# Side-chain swaps in a minibinder against a bacterial nucleotidyl transferase domain

The target was a bacterial polymerase nucleotidyl transferase domain-containing protein.

Target sequence: MIMLIEKNKTHLEELCKKYHVQKLELFGSAVTNNFDPANSDLDFLVQFQPLNQGELFAFYFDFLNDLRSLFGLKIDLITLESVNNPHLKIAIAPQRKTLYAA

Starting binder, 90 residues: MKPENRATLAIALRYIRQQPGELSEESAAEIYKLIERRSPSVADELSEEEVKAFVRFISSGRFDELVEEHPELNSDEALLERVLEIVRNN

Structure prediction before any mutation:
Amino acid sequence: MIMLIEKNKTHLEELCKKYHVQKLELFGSAVTNNFDPANSDLDFLVQFQPLNQGELFAFYFDFLNDLRSLFGLKIDLITLESVNNPHLKIAIAPQRKTLYAA
Amino acid sequence: MKPENRATLAIALRYIRQQPGELSEESAAEIYKLIERRSPSVADELSEEEVKAFVRFISSGRFDELVEEHPELNSDEALLERVLEIVRNN
């Protein structure tokens, strides 16, 4: 799994700069050795730099599409804000890998 | 529905459902504007009122009930189709 990330690291960093990402973390099966490339999503937790709501959605939208294009895989892009949404029941595992920090 | 329109609405659905609580009118208006900019042809398939209803429904407790009552709707595409049916049949 990590080889796919490392292969594309420079482009990933360029996307993070383009969309004003403060921090990007990888979690889920990609870091727990349970990754199945045929059926697994790449799970990212993203924290954007402070933006208004219109800018936030636009950057989320474009970043997600560019991640899909970069990796050619299903992308699950989770914002820091969603961690507090009880209806999503997202369990952010403590096993996370930081891929980018501004 | 055209694939690009469906893709745009699916991303909007994914983003909106992540937001804590109901969206403000200002936030909903900004999301509507972005949908129009990224996929202008959505206007050929959904009225302005239908797109706004789409945004409001997903941010509401009724969407949360839908998800709980229908665990078989386990993809953005399946949820999108069901929400569009609800919005169009109001």

All structures and binding outcomes described here were predicted by computer, and none was measured.

## Ser27 to His

For predicted binding to the target, swapping the binder's Ser27 to His was beneficial. Position 27, in the binder's second helix, lay against the target's Gln53 both before and after the swap. Elsewhere, the binder's Arg14 gained a salt bridge to the target's Asp76. The larger ring or that distant charge pair may have helped, but the contacts did not settle the cause. This candidate became the parent, the design on which further swaps were made.

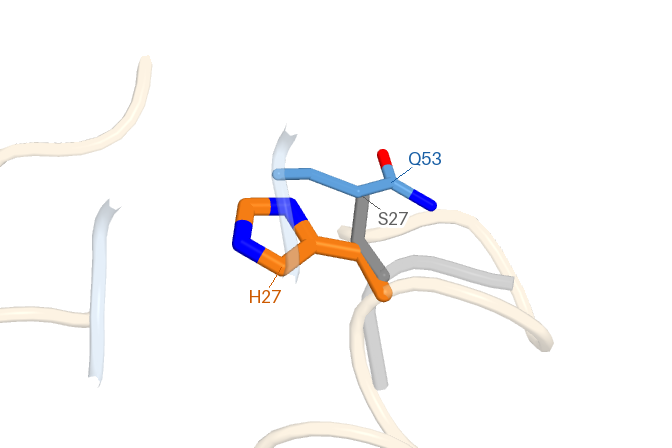
Ser27 to His beside the target's Gln53, with the old side chain in gray, the new one in orange and target residues in blue. Throughout, dashed lines are the polar contacts of just the one model drawn; the discussion ignores those that don't recur across predictions.

## Tyr15 to Phe

Tyr15 to Phe appeared to impair binding in the model. Either ring, projecting from the binder's first helix, rested on the target's Leu56, Phe57 and Tyr60, and the only contact lost was between the binder's Leu34 and the target's Phe61. Phe lacks the hydroxyl with which Tyr15 had bonded to the target's Gln53 in the starting design. That bond was not evident in this parent, however, so the explanation remained tentative. Tyr15 was kept.

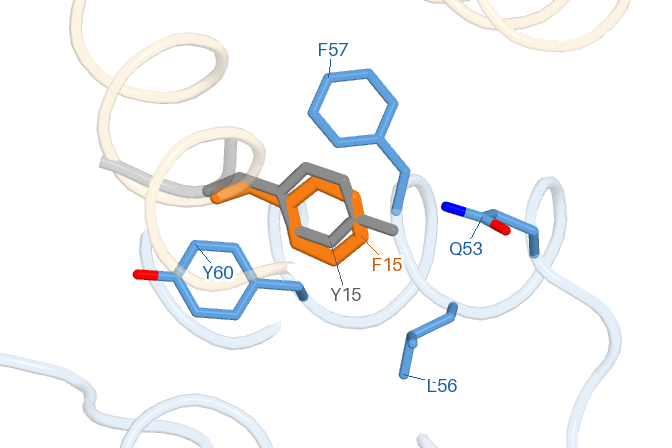
Tyr15 to Phe, shown with the target's Gln53, Leu56, Phe57 and Tyr60.

## Gln18 to Asn and Ile31 to Pro

Gln18 to Asn with Ile31 to Pro produced far looser predicted binding than the parent, and the candidate could not be placed reliably on the target. In the parent, Gln18 of the first helix hydrogen-bonded to the target's Tyr60 and Thr79 and to the backbone of Leu77 and Thr79, while touching Ser82 and Leu88. Ile31, in the second helix, covered the target's Phe57.

Asn is one methylene shorter than Gln and may have fallen short of those partners, while proline tends to disrupt a helix. Either swap could have done the damage, and both were discarded.

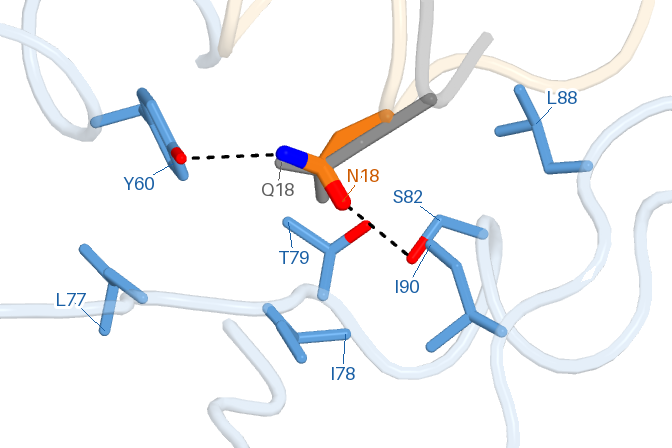
Gln18 to Asn, shown with the target's Tyr60, Leu77, Ile78, Thr79, Ser82, Leu88 and Ile90.

## Gln18 to Lys

When Gln18 to Lys was introduced alone, predicted binding weakened sharply. Again no trustworthy bound arrangement emerged, so there were no new contacts to interpret. A glutamine amide both donates and accepts hydrogen bonds, which suits the exposed edge of a target strand. Lysine can only donate, and it brings a charge that is costly to bury, so it probably could not sustain the network. The parent was unchanged.

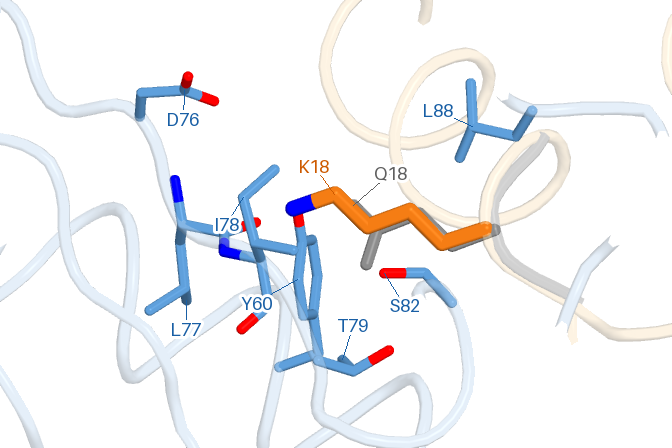
Gln18 to Lys, laid onto the earlier design's pose, with the target's Tyr60, Asp76, Leu77, Ile78, Thr79, Ser82 and Leu88.

## Gln19 to Phe

For modelled binding, Gln19 to Phe was neutral. This residue sat in the loop after the binder's first helix, where its backbone hydrogen-bonded to the target's Asn85. With Phe, that bond disappeared and the ring settled against the target's Leu56 and Glu81. The new packing may simply have offset the lost bond. The swap was not adopted.

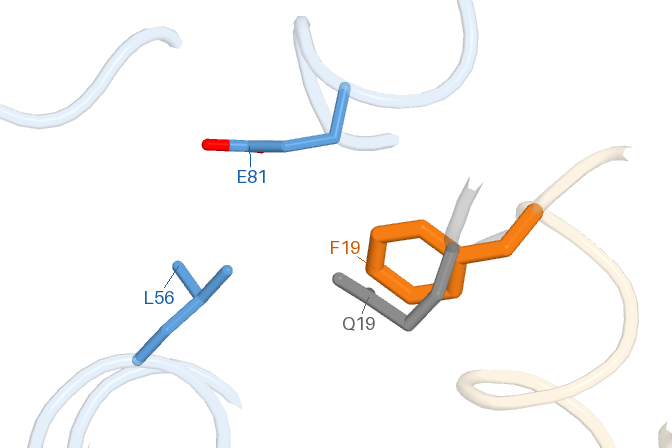
Gln19 to Phe, shown with the target's Leu56 and Glu81.

## Pro20 to Glu

Pro20 to Glu appeared to have essentially no effect on computed binding. Proline, in the same binder loop, only grazed the target's Glu81 and Asn85, and glutamate made similarly faint contact with Asn84. A side chain at the rim can stay largely in water, which probably explained why so different a residue was tolerated. Pro20 remained.

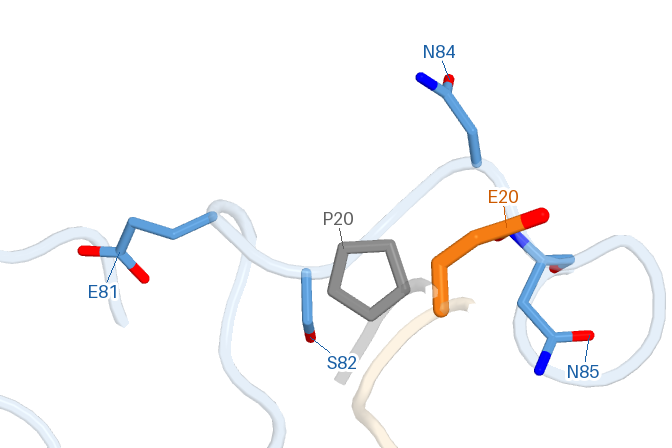
Pro20 to Glu, shown with the target's Glu81, Ser82, Asn84 and Asn85.

## Leu34 to Glu

Compared with the parent, Leu34 to Glu produced tighter predicted binding. Leucine, in the second helix, had touched the target's Phe57, Ala58 and Phe61, whereas glutamate touched only Phe57 and formed no salt bridge with the target. The contacts therefore did not account for the gain. One possibility was that this position bordered solvent, letting the methylenes of Glu lie on the ring while its carboxylate stayed hydrated. The candidate became the parent.

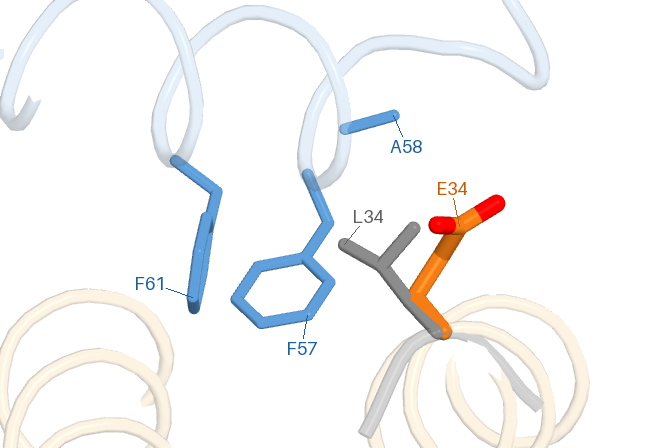
Leu34 to Glu, shown with the target's Phe57, Ala58 and Phe61.

## His27 to Gly and Asp64 to Trp

When His27 to Gly and Asp64 to Trp were introduced together, predicted binding improved. His27 had no persistent target contact in this parent, and Gly only brushed the target's Gln53. In the binder's fifth helix, Asp64 had touched the target's His87, and the broad indole of Trp reached both His87 and Leu88.

The target's Gln53 also gained partners: the binder's Tyr15 hydrogen-bonded to it, Leu23 leaned on it, and Glu30 bonded to its backbone while losing packing against the target's Gly54. Trp may have buried more of the target loop, and Gly may have made room around Gln53, but their contributions could not be separated. Both were carried forward in the new parent.

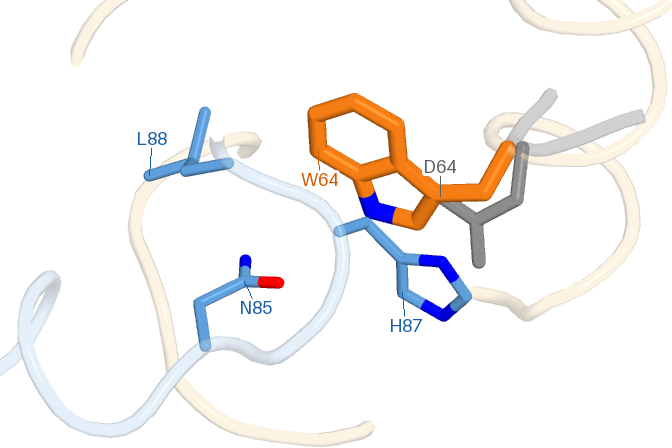
Asp64 to Trp, shown with the target's Asn85, His87 and Leu88.

## Gln18 to Met and Glu68 to His

For predicted binding, Gln18 to Met combined with Glu68 to His was detrimental. Methionine fitted against the target's Tyr60, Ile78, Ser82 and Leu88 but made none of glutamine's hydrogen bonds. In the fifth helix, Glu68 had lacked a lasting contact, whereas His68 touched and hydrogen-bonded to the target's His87. The binder's Trp64 lost the target's Leu88, and its Glu30 lost the bond to the target's Gln53 backbone. A plausible reading was that one peripheral bond could not repay the loss of the Gln18 network. Neither swap was retained.

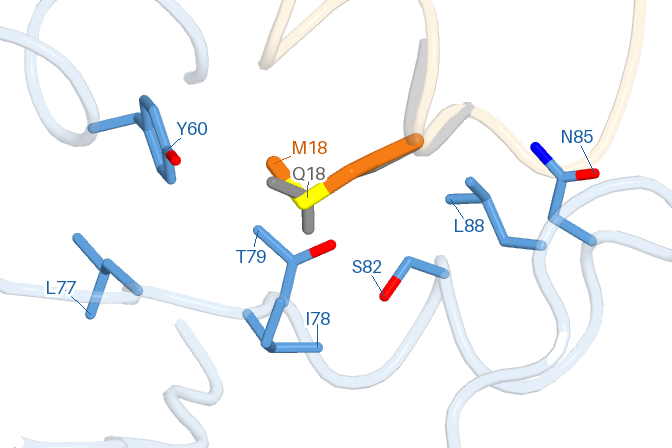
Gln18 to Met, shown with the target's Tyr60, Leu77, Ile78, Thr79, Ser82, Asn85 and Leu88.

## Tyr15 to Ile and Glu30 to His

Tyr15 to Ile with Glu30 to His appeared to impair modelled binding severely. Isoleucine kept the target's Phe57 and Tyr60 and added Phe61, but it lost Leu56 and all contact with Gln53. In the second helix, Glu30 had hydrogen-bonded to the backbone of the target's Gln53 and Gly54, while His merely rested on Gly54.

Those target residues begin a helix, where free backbone NH groups welcome a carboxylate. Both swaps thus removed polar links to the same region, and the blame could not be divided. The parent stood.

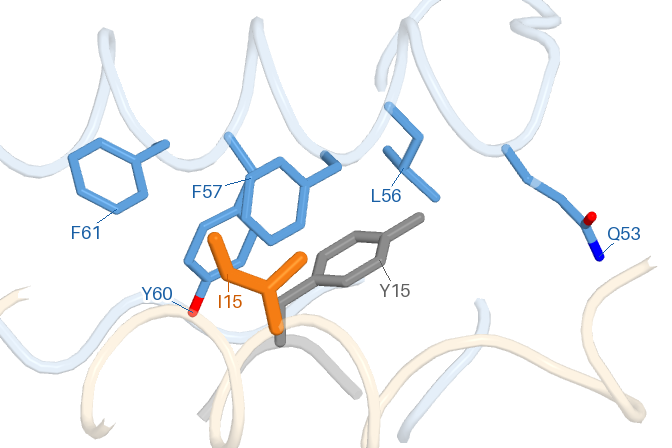
Tyr15 to Ile, shown with the target's Gln53, Leu56, Phe57, Tyr60 and Phe61.

## Ile11 to Glu and Gln18 to Lys

Ile11 to Glu with Gln18 to Lys produced much looser computed binding than the parent. Ile11, in the first helix, had nestled among the target's Tyr60, Phe61 and Leu64. Glutamate gave up Tyr60 and paired with the target's Arg68, while Lys18 exchanged all of glutamine's contacts for a salt bridge to the target's Asp76. The binder's Tyr15 also lost its bond to the target's Gln53. The new charge pairs seemed a poor substitute for close packing and well-aligned hydrogen bonds, and the candidate was set aside.

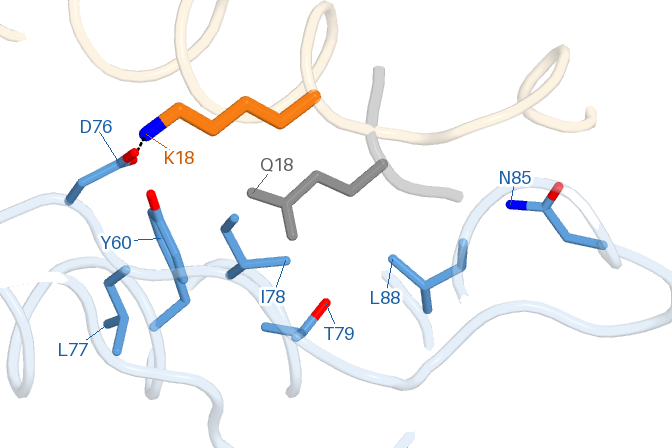
Gln18 to Lys, shown with the target's Tyr60, Asp76, Leu77, Ile78, Thr79, Asn85 and Leu88.

## Gln18 to Glu and Trp64 to Gln

Once Gln18 to Glu and Trp64 to Gln were introduced, predicted binding weakened greatly. Glu18 still touched the target's Ser82 and Leu88 but formed no hydrogen bonds. Gln64 kept the target's His87 and lost Leu88. Glutamate has nearly the shape of glutamine, yet its carboxylate cannot donate to a backbone carbonyl, suggesting that shape alone was insufficient at position 18. The loss of the indole may have added to the penalty. Both swaps were dropped.

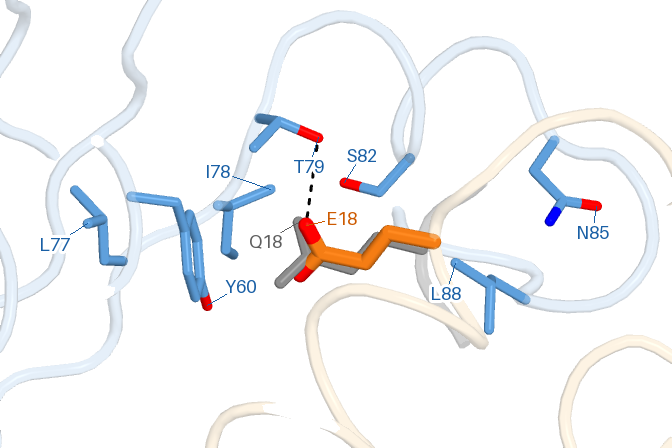
Gln18 to Glu, shown with the target's Tyr60, Leu77, Ile78, Thr79, Ser82, Asn85 and Leu88.

## Ile31 to Leu and Trp64 to Gln

For computed binding, Ile31 to Leu together with Trp64 to Gln was detrimental. Leucine met the same target residues as isoleucine, Gln53 and Phe57, while Gln64 again failed to reach the target's Leu88. The binder's Gln18 lost touch with the target's Ile78, and its Glu30 with the target's Gln53 backbone. Reduced coverage at position 64 was a plausible cause, although altered branching at position 31 could also have shifted the fit. The parent was retained.

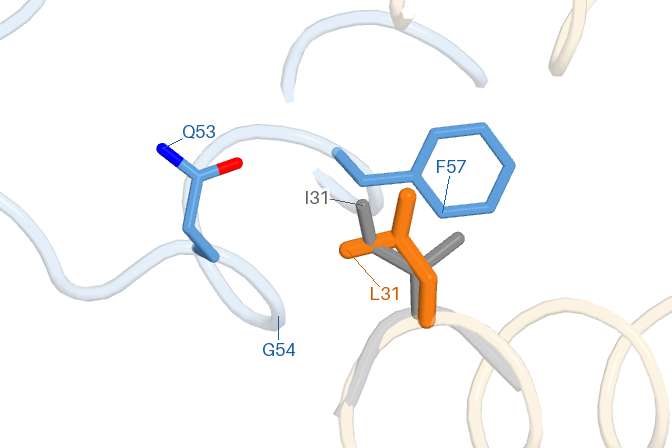
Ile31 to Leu, shown with the target's Gln53, Gly54 and Phe57.

## Ile11 to Glu

Ile11 to Glu on its own appeared to impair predicted binding heavily. Glutamate again formed a salt bridge with the target's Arg68, but of isoleucine's hydrophobic partners it kept only Phe61, losing Tyr60 and Leu64. The swap was thus damaging even with Gln18 in place, probably because an exposed salt bridge could not compensate for putting a charge into a nonpolar patch. Ile11 stayed.

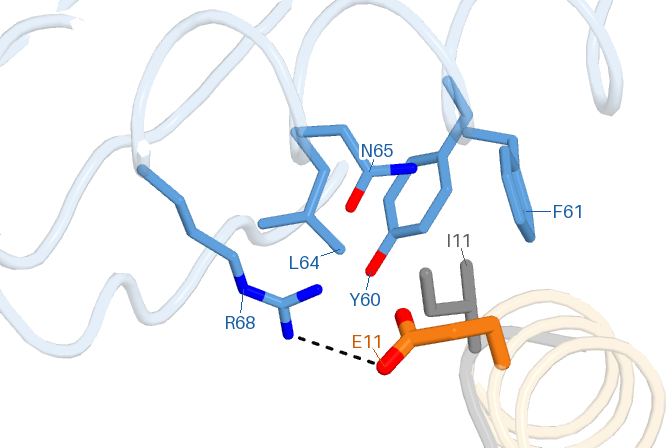
Ile11 to Glu, shown with the target's Tyr60, Phe61, Leu64, Asn65 and Arg68.

## Ala12 to Arg

Relative to the parent, Ala12 to Arg produced far looser modelled binding. The methyl group of alanine, in the first helix, sat against the target's Phe57. Arginine touched both Phe57 and Phe61, but its neighbors paid for this: the binder's Thr8 lost the target's Phe61, and Ile11 lost the target's Tyr60 and Leu64. The long, charged side chain seemed to have pushed this stretch of helix out of place. Alanine was kept.

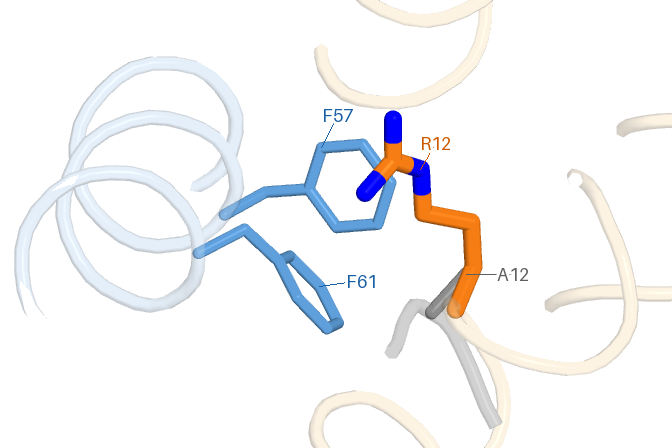
Ala12 to Arg, shown with the target's Phe57 and Phe61.

## Tyr15 to Phe in the Gly27, Glu34, Trp64 parent

When Tyr15 to Phe was introduced into this parent, predicted binding fell steeply. The ring still lay on the target's Leu56, Phe57 and Tyr60, but its hydrogen bond and packing with Gln53 were gone. The binder's Glu30 also lost its bonds to the backbone of the target's Gln53 and Gly54, although the binder's Ser24 picked up a bond to Gln53.

The penalty exceeded that of the same swap in the earlier parent, where the tyrosine bond had not been evident. This suggested that the hydroxyl had come to support a wider polar network. The swap was rejected.

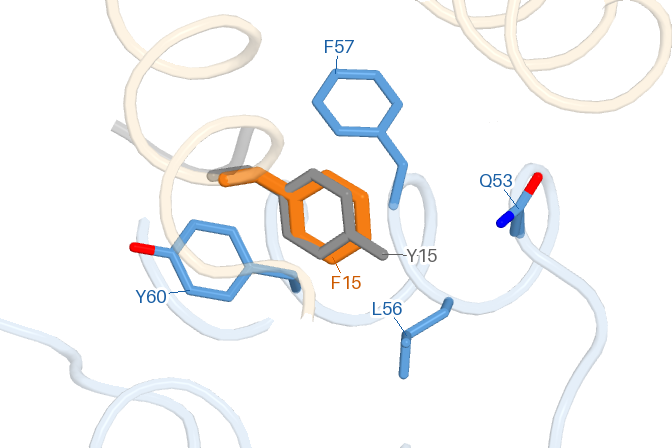
Tyr15 to Phe, shown with the target's Gln53, Leu56, Phe57 and Tyr60.

## Ala12 to Val and Leu23 to Glu

For modelled binding, Ala12 to Val with Leu23 to Glu was detrimental. Valine, like alanine, touched the target's Phe57. Glu23, in the loop before the second helix, kept leucine's contact with the target's Gln53 and added a hydrogen bond to it, while the binder's Glu30 lost its bond to that residue's backbone. Valine may have crowded a close fit, or the added carboxylate may have disturbed Glu30, but neither was tested alone. The parent was unchanged.

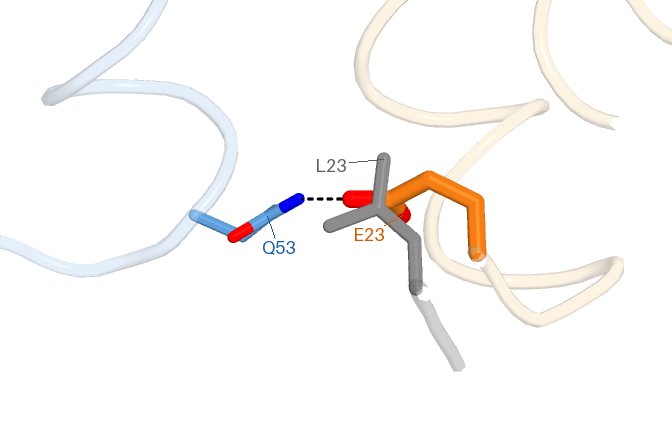
Leu23 to Glu, shown with the target's Gln53.

## Leu23 to Tyr

Leu23 to Tyr appeared to impair computed binding greatly. Both side chains lay against the target's Gln53, but with tyrosine the binder's Glu30 lost its bond to the Gln53 backbone, and Gln18 no longer touched the target's Ile78. The larger ring may have displaced its surroundings, though such modest contact changes did not fully explain so large a loss. Leu23 was retained.

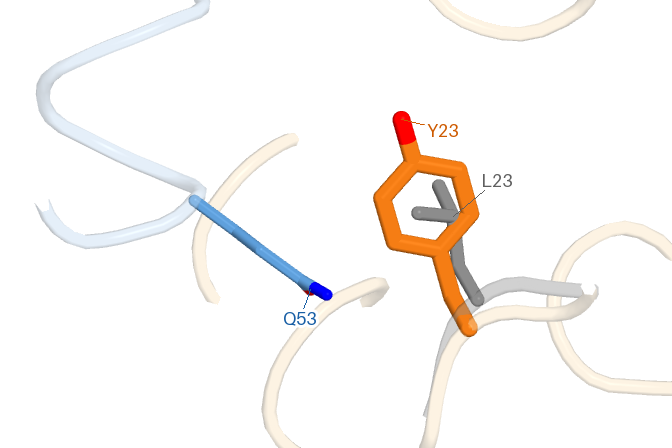
Leu23 to Tyr, shown with the target's Gln53.

## The resulting design

The best design differed from the start by Ser27 to Gly, Leu34 to Glu and Asp64 to Trp. It was predicted to bind far better than the starting binder, with a confidently modelled interface.

Final sequence: MKPENRATLAIALRYIRQQPGELSEEGAAEIYKEIERRSPSVADELSEEEVKAFVRFISSGRFWELVEEHPELNSDEALLERVLEIVRNN

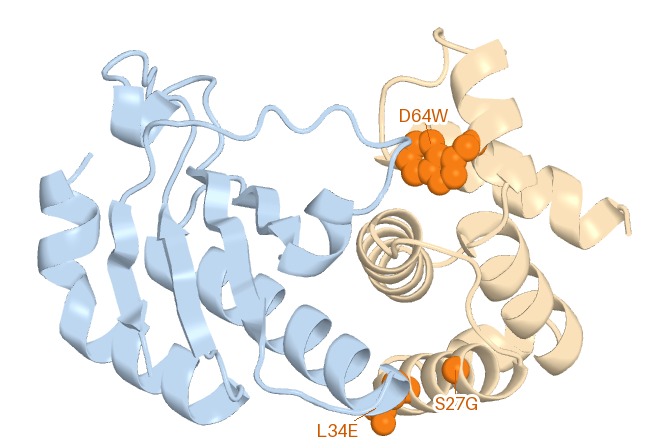
The whole final complex, with the target in pale blue, the binder in pale orange and the side chains that differ from the start as orange spheres.

## What the target wanted from a binder

The predictions favored a close, largely nonpolar fit over the target's Leu56, Phe57, Tyr60, Phe61 and Leu64. The binder supplied this mainly through a hydrophobic Ile11, a small Ala12 and an aromatic Tyr15, supported by Thr8, Ile31 and Ile35. Alongside them, Glu34 was preferred to Leu for reasons that stayed unclear, and Arg38 paired with the target's Asp62.

Two polar sites flanked that patch. At the target's Leu77 and Thr79 strand, the predictions favored Gln18, a neutral donor and acceptor of the right length, and every candidate that replaced it fared worse. Around the target's Gln53 and Gly54, they favored the hydroxyl of Tyr15 and the compact Leu23, with the carboxylate of Glu30 bonding to the target backbone. Gly27 and Trp64, the latter covering the target's His87 and Leu88, were favored as a pair. Binder positions 19 and 20 tolerated the swaps tried without gaining from them.

The changes to avoid, by these predictions, were charge at binder positions 11 and 18, a long charged side chain at 12, a large ring at 23 and removal of the hydroxyl at 15. New salt bridges or extra hydrogen bonds did not rescue predicted binding when they came at the expense of the central packing or the Gln18 network.